Designing a minibinder against a Corallococcus imm11 family protein

A phenylalanine set in a loop between two arginines is the most distinctive residue of this site on the target, an imm11 family protein from Corallococcus. The binder was a 66-residue minibinder. All structures and binding outcomes described here came from computation, and none was measured.

Target sequence, possibly one domain of the full protein: MSKYFMLECTAPEDWDDPALIEGIAPPDGEDSWRFGRRFKSPPMEPVKVTLHADYGIQIEEFWNVDTLLMTRRLHAALLAAGVGNLNVYDAVISHAARDFVSHDYVVCNLVGVVSAANMNESAVVGGSRDGLIDTDFESVSIDESKTRGALMFRLAENTSAVVVHASVKEYLLAQGFDMLTFVPPEDWMG

Starting binder: MAIKRTLKELIEILEENGELTAIAPNGPEIPIYDNLEFLKAAAKKGWKFVLYKPDGEEIYYEYEEE

A model of the two together, with the target as the first chain:
């Protein structure tokens, strides 16, 4: 069994009115949500998230859309699982075309990037700036000797990958987070 | 602002402090604890480095070839 999984989320197939979120800009004065850096200018007000006008209002539990947007329940469960490197900010979700507002979500800056890909055993299909970051993978092999037991991190070689330890996966599944998908690294394409 | 250091000196800084952070240009900051292959590769590619000291001091380094 892999000790690490990529964290993703899949909307139920029976949803009639699923939302779409395409991305969330970093706070003023910050370069990115994806660089694993603590913010020097953190947001002082709730982060505004706008649902796409052509889509609905059924919102997935977890979104990796530059930032990590998640329910307050999921954030609390990650803390309970021992994840200590999430800087959390309130979010206000509205819809571009409907009278809809939600305060049930937070945005999280995941602090920490770990170079944990075994590049010799991973299937690389493109990209790779300097051979170190921005790599397009067909399959990932995680080198556990490089993770130092981290419970949740962004993969340095492709920061769109949010990686969780098996103990976090087991806890979240036990708490009933049925929308979450824990993708084995060898099946992850990104 | 950034202090020029050889690879040997960057390795010594890492070993003495237990951590040295690589700064990818227009990219993430990546802490290095014991991955000397990564440190060497980042240095050879001209990435900069920062040491975050416990007292809050930040010391920036650049690789210079020996």
């Amino acid at each position: 069994m892999s000790k690490y999984f990529m964290l993703e989320c899949t909307a139920p197939e029976d949803w009639d009115d699923p939302a779409l979120i395409e991305g969330i800009a970093p706070p003023d004065g910050e370069d990115s949500w994806r660089f694993g850096r603590r913010f020097k200018s953190p947001p002082m007000e709730p982060v505004k998230v706008t649902l796409h006008a052509d889509y609905g209002i059924q919102i997935e539990e977890f979104w990796n859309v530059d930032t990590l947007l998640m329910t307050r329940r999921l954030h609390a469960a990650l803390l309970a699982a021992g994840v200590g490197n999430l800087n959390v900010y309130d979010a206000v979700i509205s819809h571009a075309a409907r009278d809809f507002v939600s305060h049930d979500y937070v945005v999280c800056n995941l602090v920490g990037v770990v170079s944990a890909a075994n590049m010799n055993e991973s299937a690389v299909v493109g990209g790779s700036r300097d051979g170190l970051i921005d790599t397009d993978f067909e399959s990932v092999s995680i080198d556990e000797s490089k993770t130092r037991g981290a419970l949740m991190f962004r993969l340095a070689e492709n920061t769109s990958a949010v990686v969780v330890h098996a103990s976090v996966k087991e806890y979240l599944l036990a708490q009933g987070f049925d929308m979450l998908t824990f993708v084995p690294p060898e099946d992850w394409m990104g | 602002m950034a202090i020029k250091r050889t690879l040997k000196e960057l390795i010594e800084i890492l070993e003495e402090n237990g951590e040295l952070t690589a700064i990818a240009p227009n990219g993430p900051e990546i802490p290095i604890y014991d991955n000397l292959e990564f440190l060497k590769a980042a240095a050879k590619k001209g990435w900069k480095f920062v040491l975050y000291k416990p007292d809050g001091e930040e010391i920036y380094y650049e690789y210079e070839e020996e």

The starting design could not be placed on the target with confidence. Each trial was made on the current lead, the best design up to that point, and compared with it. All replacements were in the binder.

Trial 1. E29Y replaced a glutamate in the binder's third strand, which had no contacts to assign while the pose was uncertain. The prediction for E29Y was higher affinity, and it became the current lead. A defined complex appeared, with the backbone of Tyr29 hydrogen bonded to that of the target's Phe35. Tyr29 also lay against the target's Arg37 and formed a hydrogen bond with it. An aromatic ring pairs well with arginine, and tyrosine suits a strand, so either property may have helped settle this edge of the binder against the target loop.

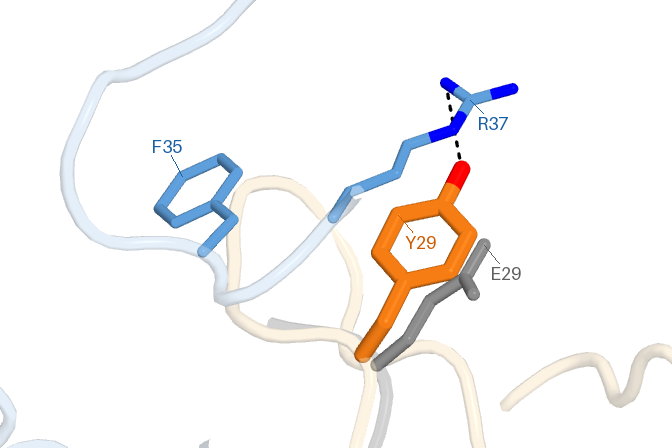
E29Y beside the target's Phe35 and Arg37, with the old side chain in gray, the new one in orange and target residues in blue. In every panel, a dashed line is a polar contact in that particular model; the discussion ignores those that don't recur across predictions.

Trial 2. I30V shortened the next residue of the strand, an isoleucine that rested against the target's Ala156. With I30V adopted, the target was expected to be held about as tightly, so the lead stayed as it was. Val30 still reached Ala156. Both side chains are hydrophobic and branched at the beta carbon, and the extra methyl group of isoleucine apparently added little in this pose.

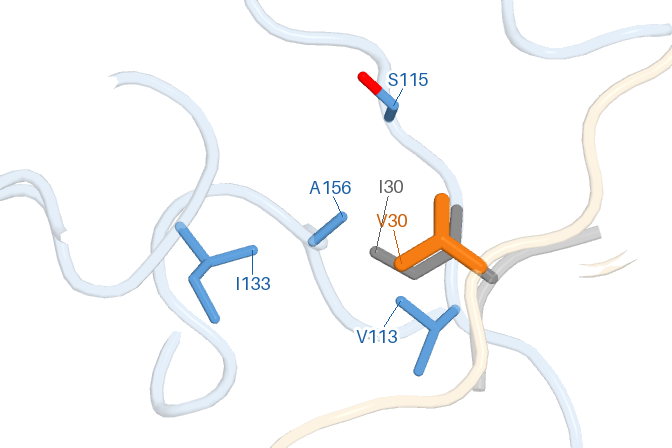
I30V with the target's Val113, Ser115, Ile133 and Ala156.

Trial 3. E58K reversed a charge in the binder's fifth strand, where Glu58 formed a salt bridge with the target's Lys40. Owing to E58K, the modelled complex weakened, and the replacement was dropped. The variant had no reliable placement on the target. Setting one lysine opposite another would turn attraction into repulsion, which was probably more than this pose could tolerate.

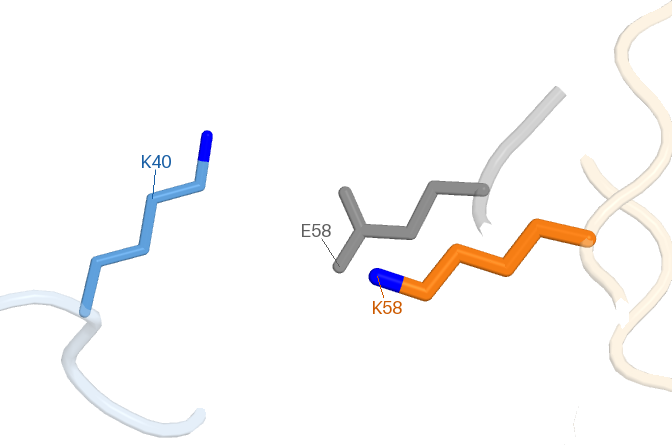
E58K and the target's Lys40.

Trial 4. A41S added a hydroxyl group in the binder's second helix, where Ala41 sat against the target's Leu132. The A41S form was predicted to grip the target about as tightly as the current lead and was not kept. Ser41 only grazed Leu132, while the binder's Lys45 came into contact with that leucine and its Phe38 lost contact with the target's Ser115. A polar group offers little to leucine, but the small rearrangements seem to have balanced out.

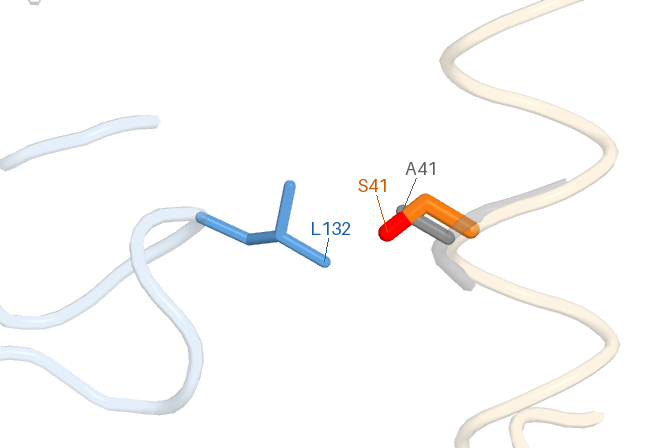
A41S next to the target's Leu132.

Trial 5. R5K/P28T/Y29E combined a replacement in the first strand with two in the third. Arg5 had no lasting contact with the target, whereas Pro28 nestled among the target's Phe35, Val113, Ile133 and Thr159. Tyr29 supplied the backbone bond to Phe35 and the contacts with Arg37. Together these replacements sharply lowered predicted affinity, and they were discarded. No dependable pose remained. Giving up the proline's hydrophobic contacts and the tyrosine ring at once was a plausible cause, although the trial did not separate the three replacements.

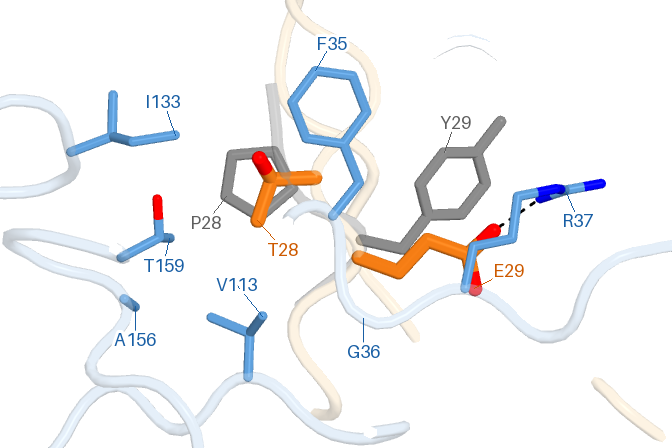
The P28T/Y29E replacements with target residues including Phe35, Arg37, Val113 and Ile133.

Trial 6. W47Y altered a binder loop residue that hydrogen bonded to the target's Asp130 and leaned on Leu132 and Ile133. Variant W47Y behaved in the model as an improved binder and became the current lead. Tyr47 kept a hydrogen bond to Asp130 and lay against both Asp130 and Leu132, but no longer reached Ile133. The smaller ring with its terminal hydroxyl may have been a better fit where an acidic and a hydrophobic side chain lie together.

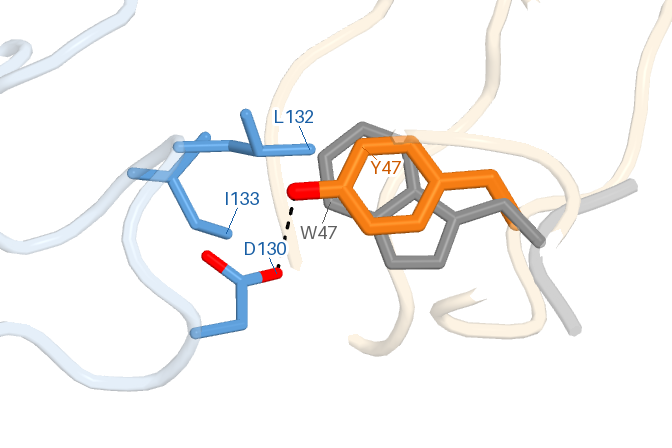
W47Y with the target's Asp130, Leu132 and Ile133.

Trial 7. P28T/Y29E/P31M changed three residues of the third strand. Pro28 and Tyr29 had the contacts described in trial 5, and Pro31 just brushed the target's Val113. Computed affinity went up, and all three replacements were carried forward. The pose shifted. Met31 formed backbone-to-backbone hydrogen bonds with the target's Val113 and Ser115 and lay against Gly112 and Val114. Thr28 retained contact with Phe35 and Val113, while Glu29 kept the backbone bond to Phe35 and still rested on Arg37. The binder's Gly18 and Glu19 engaged the target's Arg148, through a backbone hydrogen bond and a salt bridge respectively, and its Asn26 reached Phe35. The binder lost the bond from its Pro25 backbone to the target's Arg129, as well as the bridge from Glu58 to Lys40. Proline has no backbone amide hydrogen to donate, so its removal from position 31 probably let the strand pair with the target. That would explain the contrast with trial 5, but P31M was never tested alone, and Tyr47 had also arrived in between.

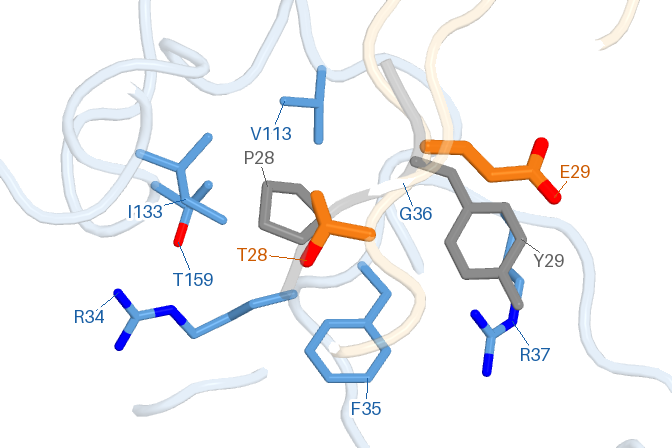
The P28T/Y29E replacements with target residues including Arg34, Phe35, Arg37 and Val113.

Trial 8. R5K was tried by itself, at a first-strand position with no steady hold on the target. With R5K in place, the target was expected to be held about equally tightly, and Arg5 was retained. Lys5 likewise made no lasting contact, and it preserved the positive charge. This suggested that the loss in trial 5 had come from the third-strand replacements.

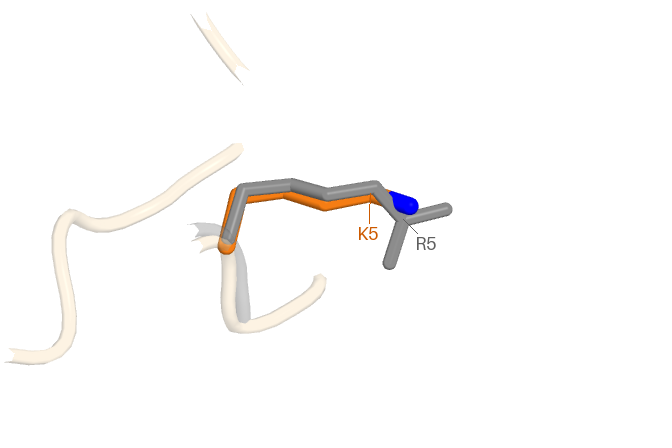
R5K, with no target residue close enough to be drawn.

Trial 9. E29W/I30L/D34E changed two strand residues and one in the following loop. Glu29 contacted the target's Phe35 and Arg37, Ile30 sat among Ser115, Ile133 and Ala156, and Asp34 lay at the fringe of Ser145 and Lys146. Owing to this combination, the predicted complex weakened greatly, and the current lead stood. Trp29 and Glu34 made much the same contacts as their predecessors, while Leu30 touched Val113 and Ala156. Elsewhere, the binder's Asn26 lost Phe35, its Gly27 lost a backbone hydrogen bond to Arg37, and its Met31 lost Val114. The bulky tryptophan or the differently branched leucine may have pushed the strand out of its best alignment, but no single replacement could be blamed.

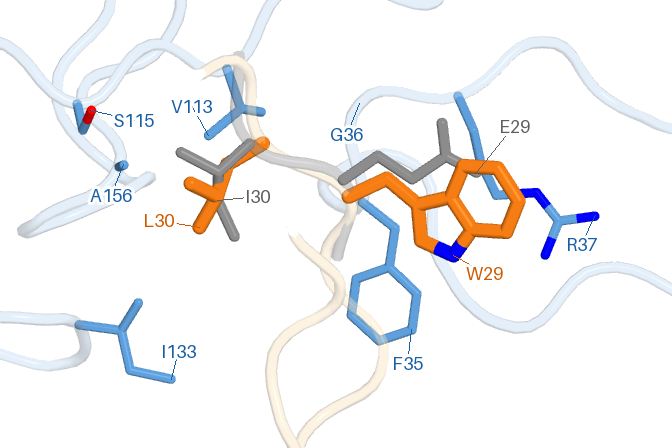
The E29W/I30L replacements with target residues including Phe35, Arg37, Val113 and Ala156.

Trial 10. T21I/L36P/Y60E changed positions in the binder's second strand, second helix and fifth strand, none of them in steady contact with the target. This form was predicted to grip the target more tightly and became the current lead. The new residues also stayed clear of the interface. The binder's Ile30 gained contact with the target's Val113, while Met31 gave up its packing against Gly112 and Val114. These contacts did not explain the gain. An effect on the binder's own fold was possible, since isoleucine favors strands and proline can suit the start of a helix.

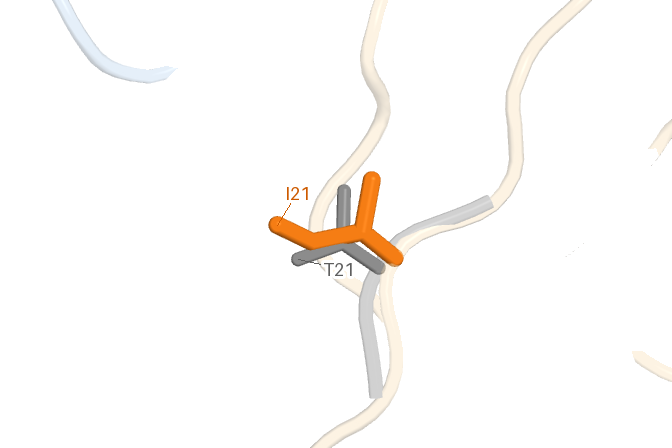
T21I, with no target residue near enough to be shown.

Trial 11. Y63F removed a hydroxyl group from a fifth-strand residue that had no persistent target contact. The replacement left predicted affinity essentially unchanged and was not carried forward. Phe63 did not engage the target either, so the hydroxyl appeared to matter little to the complex.

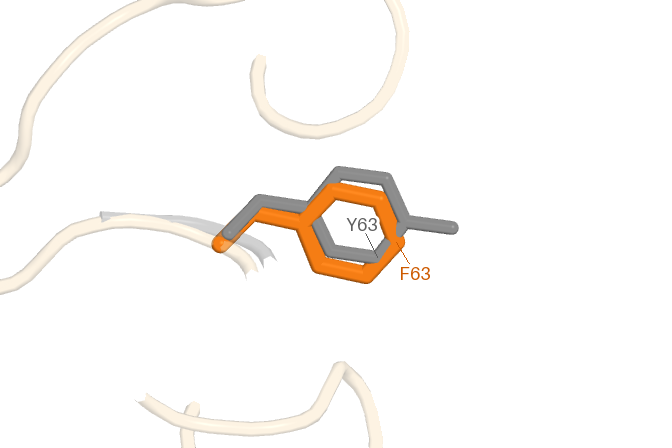
Y63F, with no target residue within drawing range.

Trial 12. A24L enlarged a second-strand residue that only skimmed the target's Ile133. Variant A24L behaved as a badly compromised binder in the prediction and was set aside. Leu24 did press against Ile133, and the binder's Met31 regained Val114, but Thr28 and Ile30 both lost the target's Val113. The larger side chain probably acted as a wedge, gaining a local hydrophobic contact at the cost of the third strand's fit.

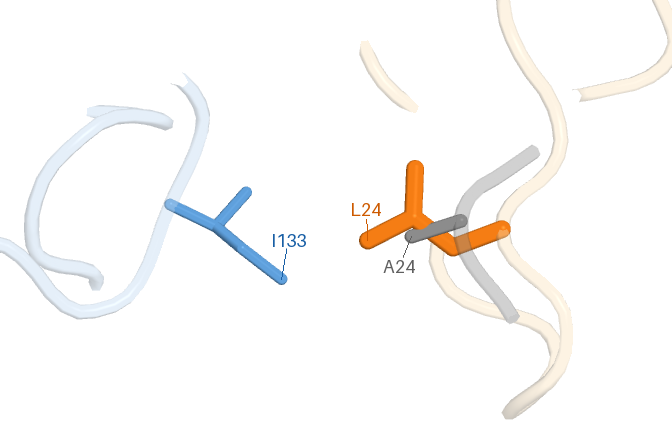
A24L and the target's Ile133.

Trial 13. N17E/I30F/M31L changed one residue in the first helix and two in the third strand. Asn17 had glancing contact with the target's Arg148, Ile30 fitted against Val113, Ser115 and Ala156, and Met31 made the backbone bonds to Val113 and Ser115. Computed affinity fell steeply, and the lead was unchanged. The variant could not be positioned with any certainty. Leucine can make the same backbone bonds as methionine, so crowding by Phe30 was a reasonable suspect, though the other replacements could have contributed.

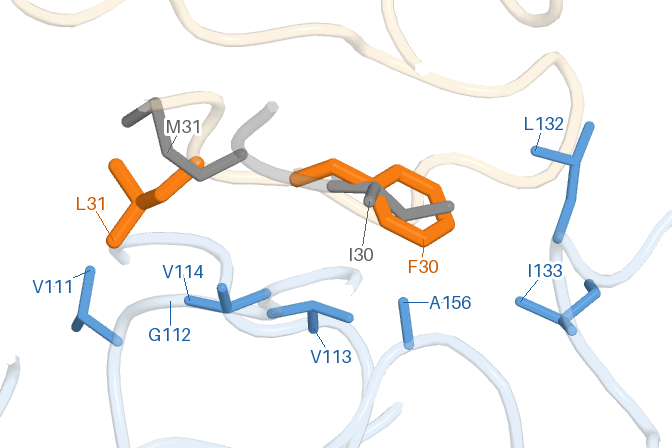
The I30F/M31L replacements with target residues including Val113, Val114, Ile133 and Ala156.

Trial 14. G27S/I32V/F38V altered both ends of the third strand and the second helix. The backbone of Gly27 hydrogen bonded to the target's Arg37, Ile32 lightly touched Ser115, and Phe38 covered Ser115 and Leu132. With these replacements, the target was expected to be held far more weakly, so they were not adopted. Again no trustworthy pose emerged. Serine may have resisted a backbone shape open to glycine, and valine would fill much less space than the Phe38 ring, but these effects were not tested separately.

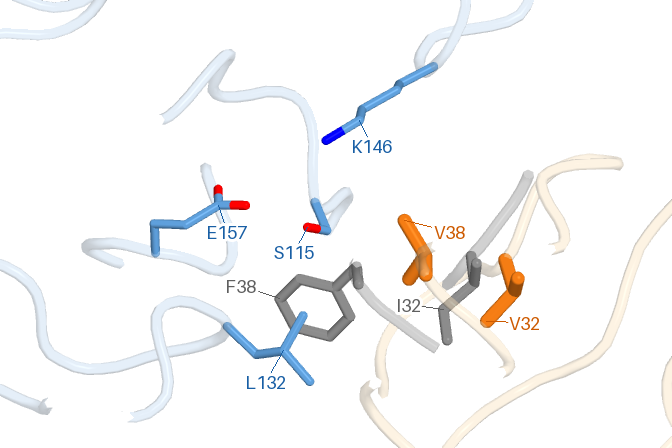
The I32V/F38V replacements with the target's Ser115, Leu132, Lys146 and Glu157.

Trial 15. E19Q/E29D/I30W replaced the loop glutamate that formed a salt bridge with the target's Arg148, along with Glu29, which contacted Phe35 and Arg37, and Ile30, which met Val113, Ser115 and Ala156. Owing to these replacements, the modelled complex weakened severely, and the current lead was kept. The binder's position became uncertain. Tryptophan was probably too large for a space that had accommodated isoleucine or valine, and aspartate is both shorter than glutamate and less suited to a strand.

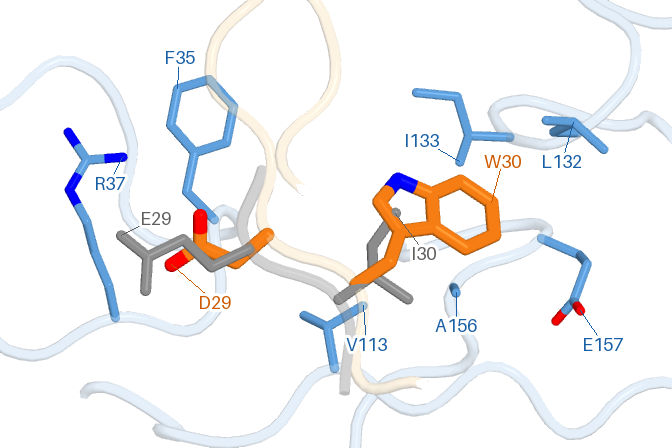
The E29D/I30W replacements, laid onto the earlier design's pose, with target residues including Phe35, Arg37, Val113 and Ala156.

Trial 16. E19Q alone removed the charge from the binder's salt bridge with the target's Arg148. The E19Q form was predicted to grip the target about as tightly, and Glu19 stayed. Gln19 formed a hydrogen bond with Arg148, so a neutral acceptor appeared sufficient. This pointed to E29D, I30W or both as the source of the loss in trial 15.

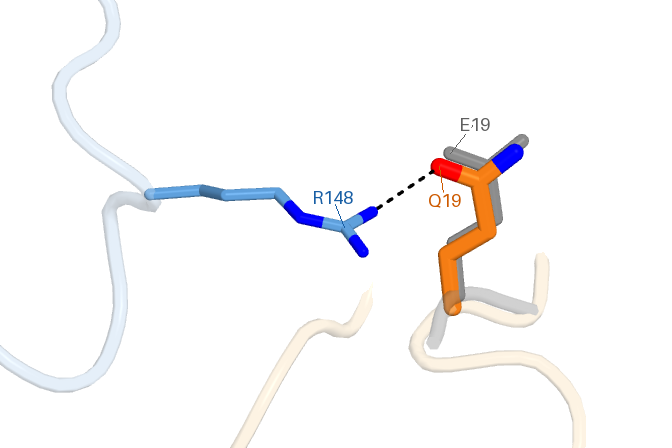
E19Q with the target's Arg148.

The best design overall was the one from trial 10. It had a confidently modelled interface and was predicted to bind far better than the start. It carried T21I/P28T/P31M/L36P/W47Y/Y60E, with position 29 back at its original glutamate.

Final binder: MAIKRTLKELIEILEENGELIAIAPNGTEIMIYDNPEFLKAAAKKGYKFVLYKPDGEEIEYEYEEE

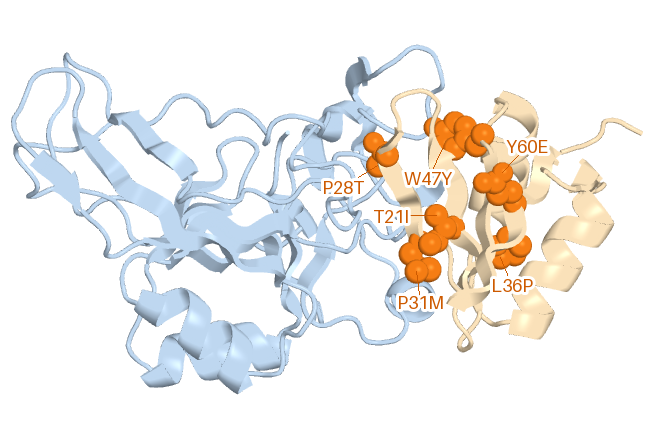
The whole final complex, with the target in pale blue, the binder in pale orange and side chains that differ from the start as orange spheres.

The predictions favored a binder whose third strand offered its backbone to the target, with position 27 bonding to Arg37, position 29 to Phe35, and position 31 to Val113 and Ser115. That argued for keeping Gly27 and a residue other than proline at 31, with methionine the supported choice. Thr28 lay against the target's Phe35 and Val113. Tyrosine at 29 helped in the early pose, but glutamate served in the later one. Position 30 suited a compact, beta-branched hydrophobic side chain facing the target's Val113, Ser115 and Ala156.

Around the strand, the favored design met the target's Leu132 with Phe38, Ala41, Lys45 and Tyr47, the last preferred over tryptophan. It met Arg148 with the Gly18 backbone and an acceptor at 19, either glutamate or glutamine. The binder's Tyr33 lay across the target's Val114 and Lys146 to Arg148, and its Asn35 hydrogen bonded to Ser115, though neither was varied.

The clearest thing to avoid was added bulk at position 24. Leucine or an aromatic ring at 30, tryptophan or aspartate at 29, and G27S/I32V/F38V also accompanied large predicted losses, but were tested only in combination. A positive charge at 58 was disfavored while that position faced the target's Lys40.